The target is the transcriptional regulator SlyA from Alphaproteobacteria.

Target sequence: MNIAYPNVSVTMLVVDLARLLRRRFEAALADVETGLTAGEARTLFYVWRHPGQRQAALADIMFVEPMTLVGYLDSLEGSGLIKRCPDPKDKRAKLVELTPESNPLLERIGAALQSVRAKALEDIPEDDRAVLERLLQDMKDNLISEEGIGKRK

Starting minibinder sequence: GASPADVEVARRILSSGILVKLILSDPSPSARREYIEELRRLAARASGELREAITAVADYLEEHPNYFDAERLRRLLRLRRVAEEVVRSQ

Modelled complex:
Amino acid sequence: MNIAYPNVSVTMLVVDLARLLRRRFEAALADVETGLTAGEARTLFYVWRHPGQRQAALADIMFVEPMTLVGYLDSLEGSGLIKRCPDPKDKRAKLVELTPESNPLLERIGAALQSVRAKALEDIPEDDRAVLERLLQDMKDNLISEEGIGKRK
Amino acid sequence: GASPADVEVARRILSSGILVKLILSDPSPSARREYIEELRRLAARASGELREAITAVADYLEEHPNYFDAERLRRLLRLRRVAEEVVRSQ
Repeated sequence: MNIAYPNVSVTMLVVDLARLLRRRFEAALADVETGLTAGEARTLFYVWRHPGQRQAALADIMFVEPMTLVGYLDSLEGSGLIKRCPDPKDKRAKLVELTPESNPLLERIGAALQSVRAKALEDIPEDDRAVLERLLQDMKDNLISEEGIGKRK
Repeated sequence: GASPADVEVARRILSSGILVKLILSDPSPSARREYIEELRRLAARASGELREAITAVADYLEEHPNYFDAERLRRLLRLRRVAEEVVRSQ
């Protein structure tokens, strides 16, 4: 006997939502007027999201080939928007940091991304948004945990 | 000319990344309250159009807890323009 009502599970809703959001964010970055390519704009946004991060780790986080990321970072550094310096804890690694010159471009990138976020959260009350954020963070933490491989209650 | 206090406030707005954070972040209610308080402190040190622009952002954030609309963005971008004009006038 299958007593489940036909509906989409919470985890499948998250997958579907991620695909919809990714598509809209990519379109917004391609359309933003910054003088940057979409890849460069995306890279600048990820540097902002992950301040002081190692270059190799950024490539992993962004799901891009290391040499492709190097090309974006070379362009952004040449434009004075980022700088790279040796990691004090491991001088073989380079850390990527924003310069203040990046602020106006990040603001335009943010403005372009804001319309996507506004559409997705339209008419959702602030208290519900806060609960949603907490629950999504909890789900993320469950999946990251090695001890959580066997499921959490 | 712009007062030294206005130039200092404007430079802080432009270089600190506060506008980037307010545009790109969806802060928790407590973090949003902290940003509003910082904006109020900056406005208290400012005068004229700069003070008005900072206050307009703080007021809107306080009155409109929904964090995505075009009016909030317009106020943030206006604040950037006004701050740039203050620094340039130096």

All structures and outcomes here come from computed predictions of the interface, not from measurement.

## Design 1: Positions 20, 21 and 24

V20Y/K21R/L24H ranks far lower than the starting binder, which serves as the first reference. On binder helix 2, V20 lies against target W48, N103, L106 and E107, and L24 against target F45, W48 and G110, while K21 only grazes W48. The variant has no reliable pose. A bulky tyrosine and a more polar histidine may disturb this largely hydrophobic packing, but the mutations cannot be judged separately.

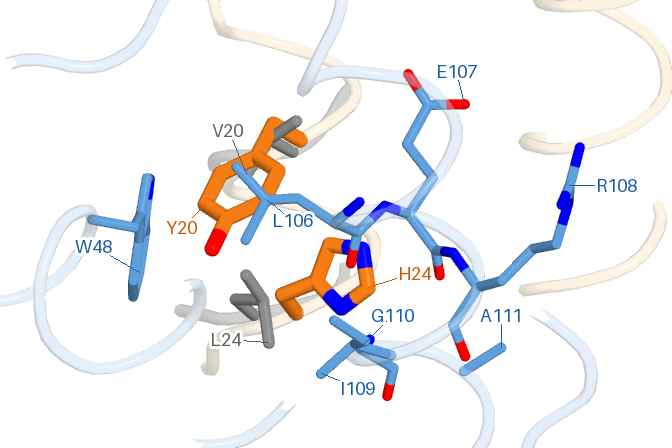
Binder L24H and V20Y overlaid on the reference pose near target W48, L106, E107 and G110, with old side chains gray, new ones orange and target residues blue. These views use one predicted model apiece and draw its polar contacts as dashes; the discussion ignores those that don't recur across predictions.

## Design 2: Positions 20, 65 and 73

With V20F/P65N/L73I, predicted binding is much weaker. In the reference, binder loop residue P65 hardly reaches target E126, and L73 on helix 5 rests against target A111. The variant cannot be placed with confidence. An aromatic ring again replaces the compact V20, so crowding near target W48 and L106 is a plausible, though unisolated, cause.

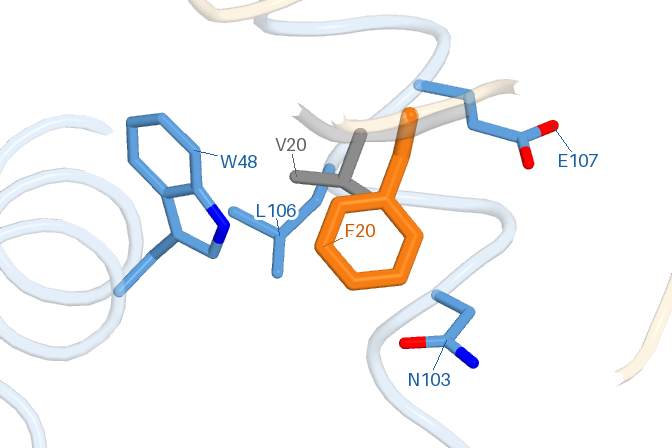
Binder V20F beside target W48, N103, L106 and E107.

## Design 3: Positions 14, 17 and 73

L14Y/G17N/L73N sharply reduces predicted binding. Before mutation, binder L14 makes a backbone hydrogen bond to target N103, which binder G17 just brushes. Asparagine at 73 puts a polar group where leucine covered target A111, and replacing glycine may strain its loop. Without a dependable pose, both explanations remain conjecture.

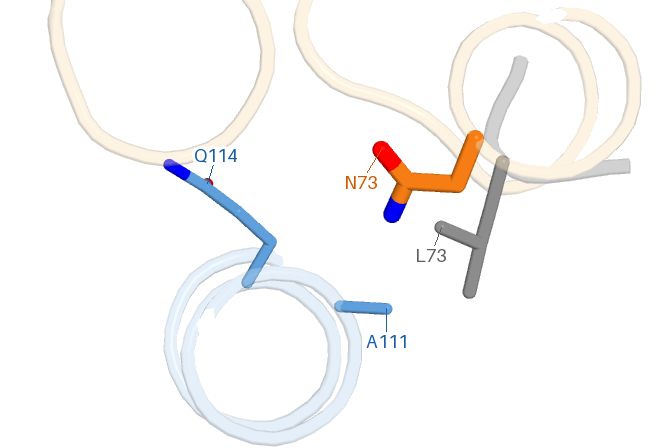
Binder L73N with target A111 and Q114.

## Design 4: Position 68

F68Y leaves predicted binding essentially unchanged, and the reference stands. Binder F68 reaches from a loop to target Q114, R117 and L121. Tyrosine keeps only the Q114 packing but adds a backbone hydrogen bond to target R129, so losses and gains may roughly cancel.

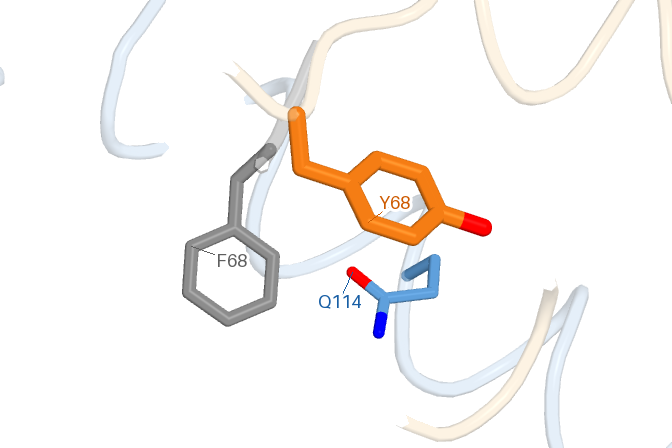
Binder F68Y near target Q114, with the old binder overlaid on the new pose.

## Design 5: Position 72

R72V ranks about level with the reference and is not kept. Binder R72 only skims target Q114, and valine makes no persistent contact. Binder F68 also loses its packing against target L121. Neither the arginine nor that contact appears to contribute much.

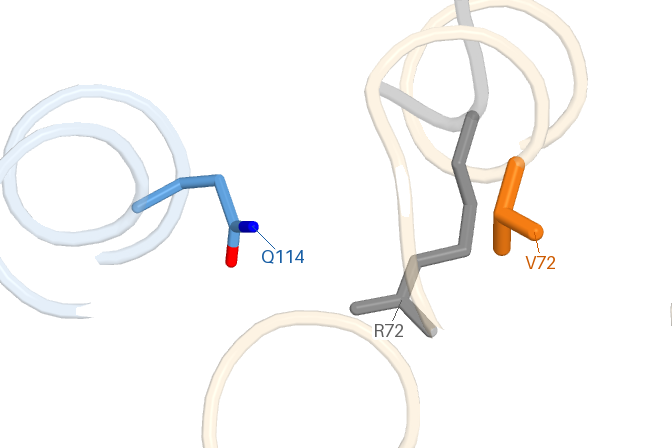
Binder R72V near target Q114.

## Design 6: Position 24

L24M improves predicted binding, and this design becomes the reference. Methionine retains leucine's contacts with target F45, W48 and G110 and extends to L106 and I109. Its longer, unbranched side chain probably follows this hydrophobic surface more closely. That fit seems to outweigh losing both the backbone hydrogen bond to target R117 and the contact between binder F68 and target L121.

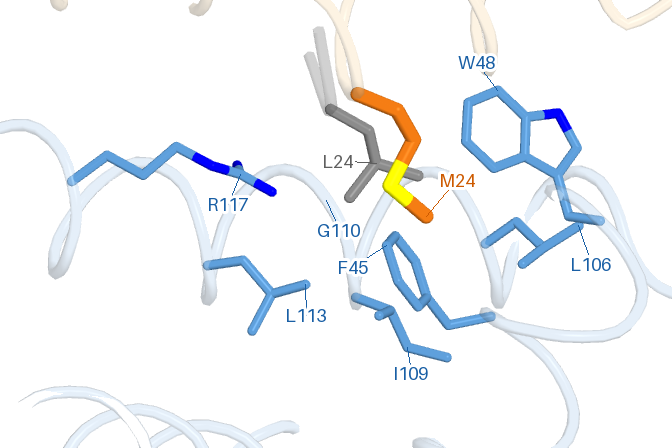
Binder L24M among target F45, W48, L106, I109 and G110.

## Design 7: Position 68

Adding F68A gives stronger predicted binding, so the reference now carries L24M/F68A. The phenylalanine was packed against target Q114, which alanine scarcely reaches. Meanwhile, binder L73 gains contact with Q114, and binder I23 forms a backbone hydrogen bond to target R117. Removing the ring may let the neighboring helices settle more favorably, a reminder that a side chain can touch the target without helping.

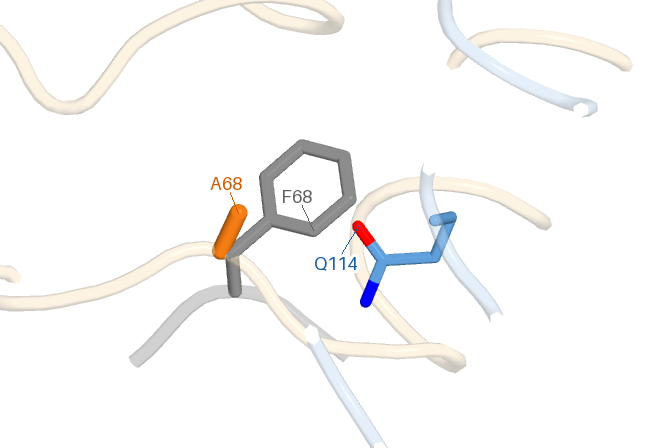
Binder F68A beside target Q114.

## Design 8: Position 80

R80V ranks far below the reference. Binder R80 lies against target P104 and forms a salt bridge with target E107. Valine touches E107 but cannot balance its negative charge, which now sits close to the similarly charged binder E84. Binder L77 gains contact with target A111, but L19, I23 and L73 each lose an interaction. Exchanging attraction for repulsion is a likely cause of the drop.

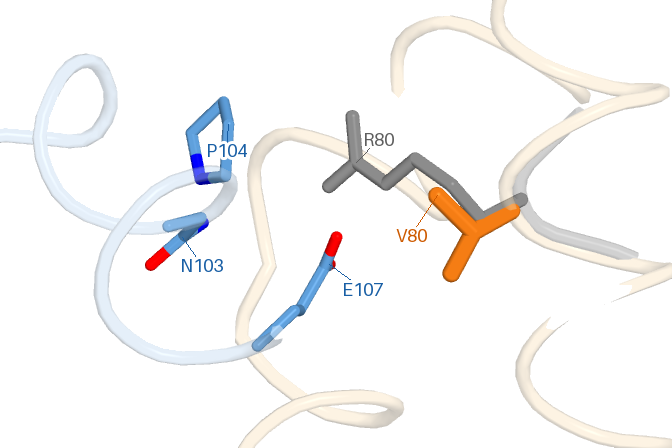
Binder R80V with target N103, P104 and E107.

## Design 9: Position 23

Predicted binding is greatly reduced by I23L. Leucine preserves isoleucine's packing against target E107 and G110 and its backbone hydrogen bond to R117, and even adds contact with A111. These contacts do not explain the result. The branching of isoleucine close to the backbone may matter for fit.

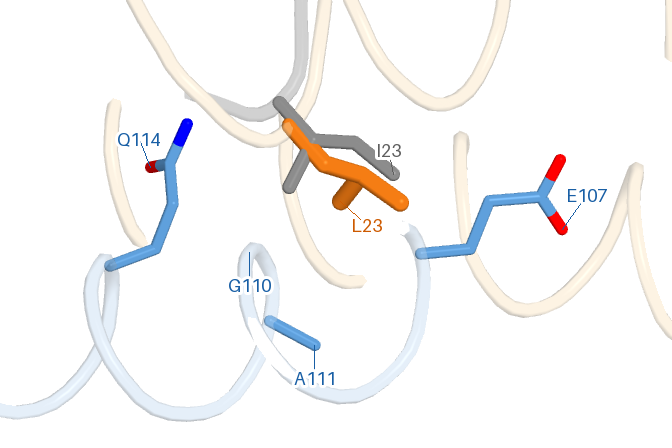
Binder I23L against target E107, G110, A111 and Q114.

## Design 10: Positions 19, 67 and 80

L19Y/Y67D/R80H makes predicted binding much weaker, and no reliable pose emerges. In the reference, binder L19 touches target E107. Binder Y67 lies along target R129 and A130, hydrogen bonding to their backbone and to E133. Aspartate is much shorter and could repel E133, while histidine, mostly uncharged, is a poor substitute in the R80 salt bridge. Any of these mutations could contribute.

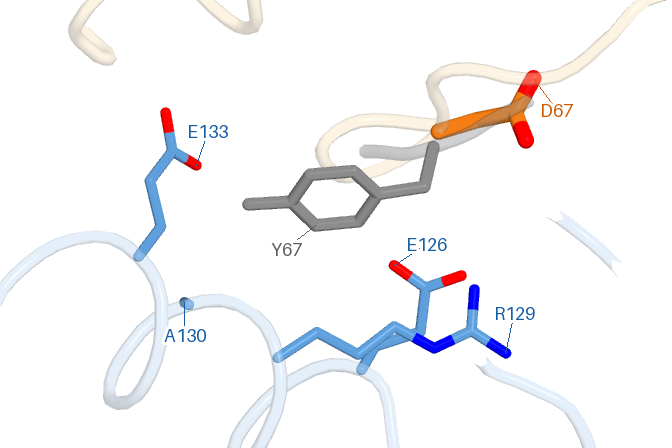
Binder Y67D near target E126, R129, A130 and E133.

## Design 11: Position 24

M24A ranks lower, so methionine stays. Alanine keeps contact with target W48 and recovers the backbone hydrogen bond to R117, but no longer reaches F45, L106, I109 or G110. Other contacts shift as well, including a new hydrogen bond from binder N66 to target E126. Together with L24M, this suggests that hydrophobic coverage matters more here than the backbone bond.

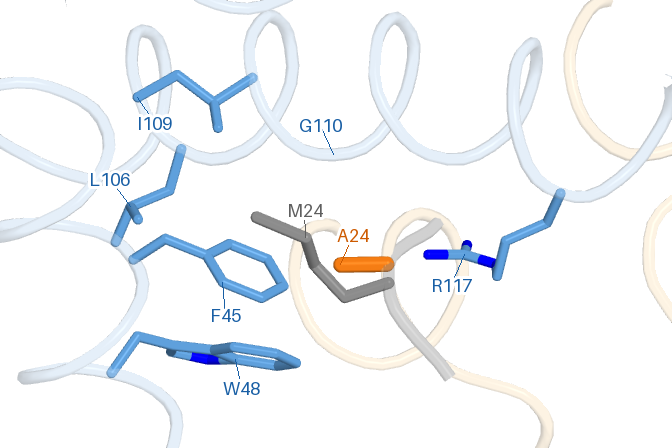
Binder M24A with target F45, W48, L106, I109, G110 and R117.

## Design 12: Positions 19, 67 and 80

For L19F/Y67K/R80P, predicted binding is heavily reduced. The variant's placement is uncertain, so interpretation rests on the old contacts. Proline cannot form the salt bridge to target E107 and may distort binder helix 5. Lysine could pair with target E133 but lacks the ring that lay along R129 and A130, and phenylalanine adds bulk beside E107. Their individual effects are unresolved.

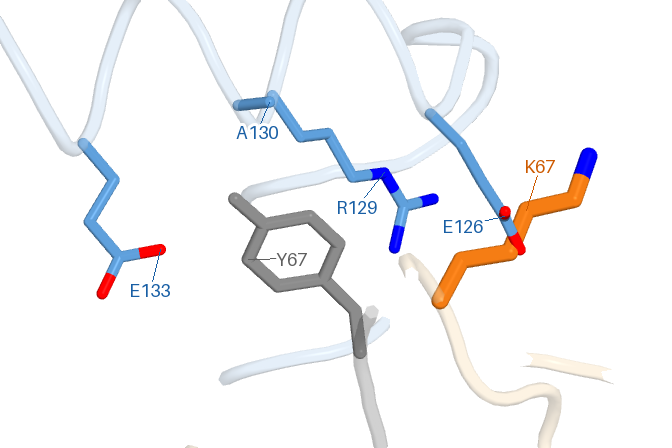
Binder Y67K overlaid on the reference pose near target E126, R129, A130 and E133.

## Design 13: Positions 14, 15 and 73

L14H/S15E/L73V ranks higher, and all three mutations pass into the reference. On binder helix 1, H14 keeps the backbone hydrogen bond to target N103 and adds packing against P100 and P104. Binder E15 loses serine's backbone bond to N103 and makes only glancing contact, while V73 maintains leucine's contacts with target A111 and Q114.

Elsewhere, binder N66 gains a hydrogen bond to target E126, and binder L77 meets target E107. Flat rings often pack well against proline, which makes H14 an appealing explanation, but the gain can only be assigned to the combination.

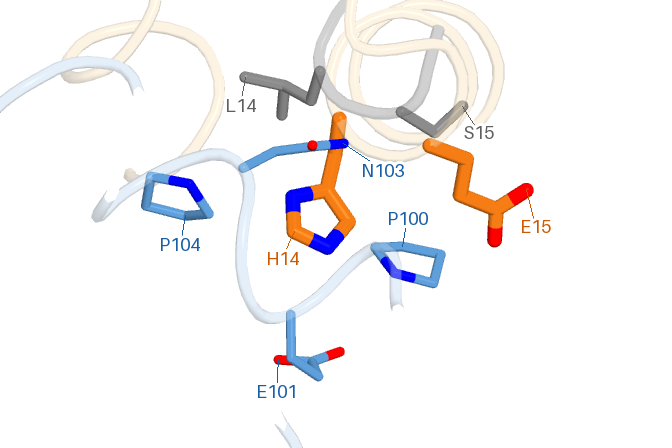
Binder L14H and S15E beside target P100, E101, N103 and P104.

## Design 14: Position 23

I23W yields far weaker predicted binding, with no trustworthy pose. Binder I23 sits against target E107 and G110. Because glycine has no side chain, this contact is directly with the target's helical backbone, which probably leaves little room for tryptophan. Taken with I23L, the result suggests a site sensitive to shape as well as size.

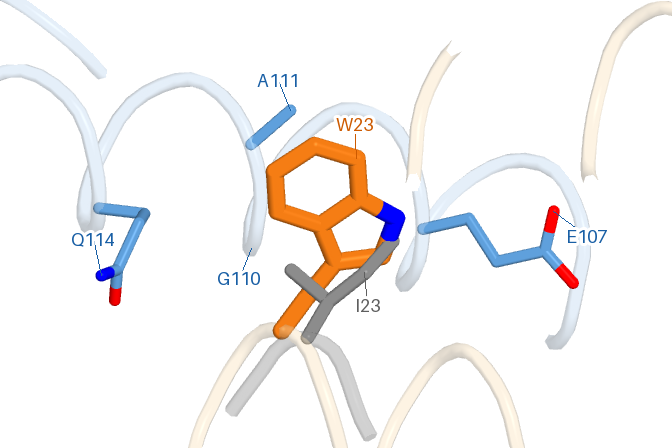
Binder I23W with target E107, G110, A111 and Q114.

## Design 15: Positions 20, 66 and 68

V20G/N66G/A68Y ranks much lower, leaving the reference in place. Glycine at 20 gives up valine's packing against target W48, N103 and L106 and only grazes E107. Glycine at 66 loses the hydrogen bond to target E126, while tyrosine returns a ring to target Q114. A cavity at 20 and a more flexible helix are plausible costs, although the other mutations may share responsibility.

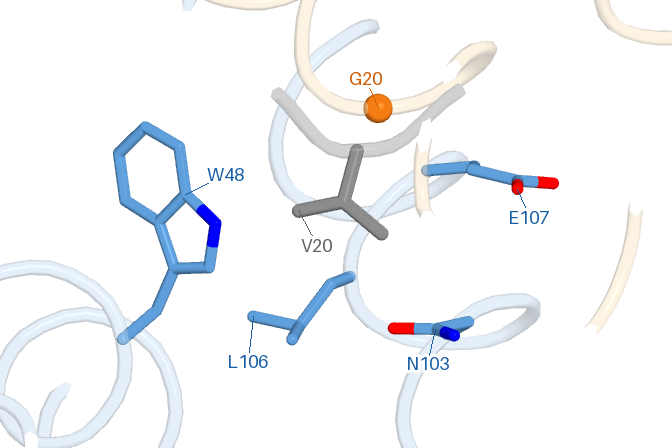
Binder V20G near target W48, N103, L106 and E107.

## The resulting binder

Design 13 is the best overall. It carries L14H/S15E/L24M/F68A/L73V, ranks far higher than the starting binder and has a confidently predicted interface.

Final sequence: GASPADVEVARRIHESGILVKLIMSDPSPSARREYIEELRRLAARASGELREAITAVADYLEEHPNYADAERVRRLLRLRRVAEEVVRSQ

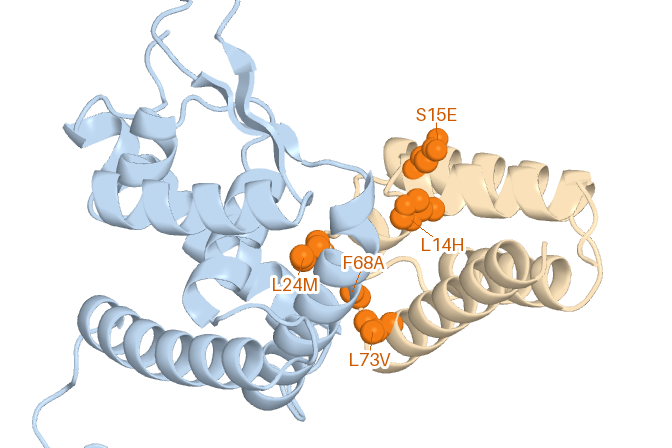
The final complex, with the target pale blue, the binder pale orange and side chains that differ from the start shown as orange spheres.

The predictions favor a closely fitted hydrophobic face on binder helix 2. Methionine is preferred to leucine or alanine at 24, against target F45, W48 and L106, and isoleucine to leucine or tryptophan at 23, against target E107 and G110. Compact valine appears to suit 20, although its alternatives occur only in combinations. On helix 5, the predictions favor arginine at 80, paired with target E107.

Around this core, small alanine is favored over phenylalanine at binder position 68. The top design also places H14 against target P100 and P104, V73 against A111 and Q114, and the hydrogen-bonding N66 and Y67 by E126 and E133, though none of these is tested alone. The changes to avoid, on these predictions, are aromatic rings or glycine at 20, reshaping 23, trimming 24 to alanine and removing the positive charge at 80.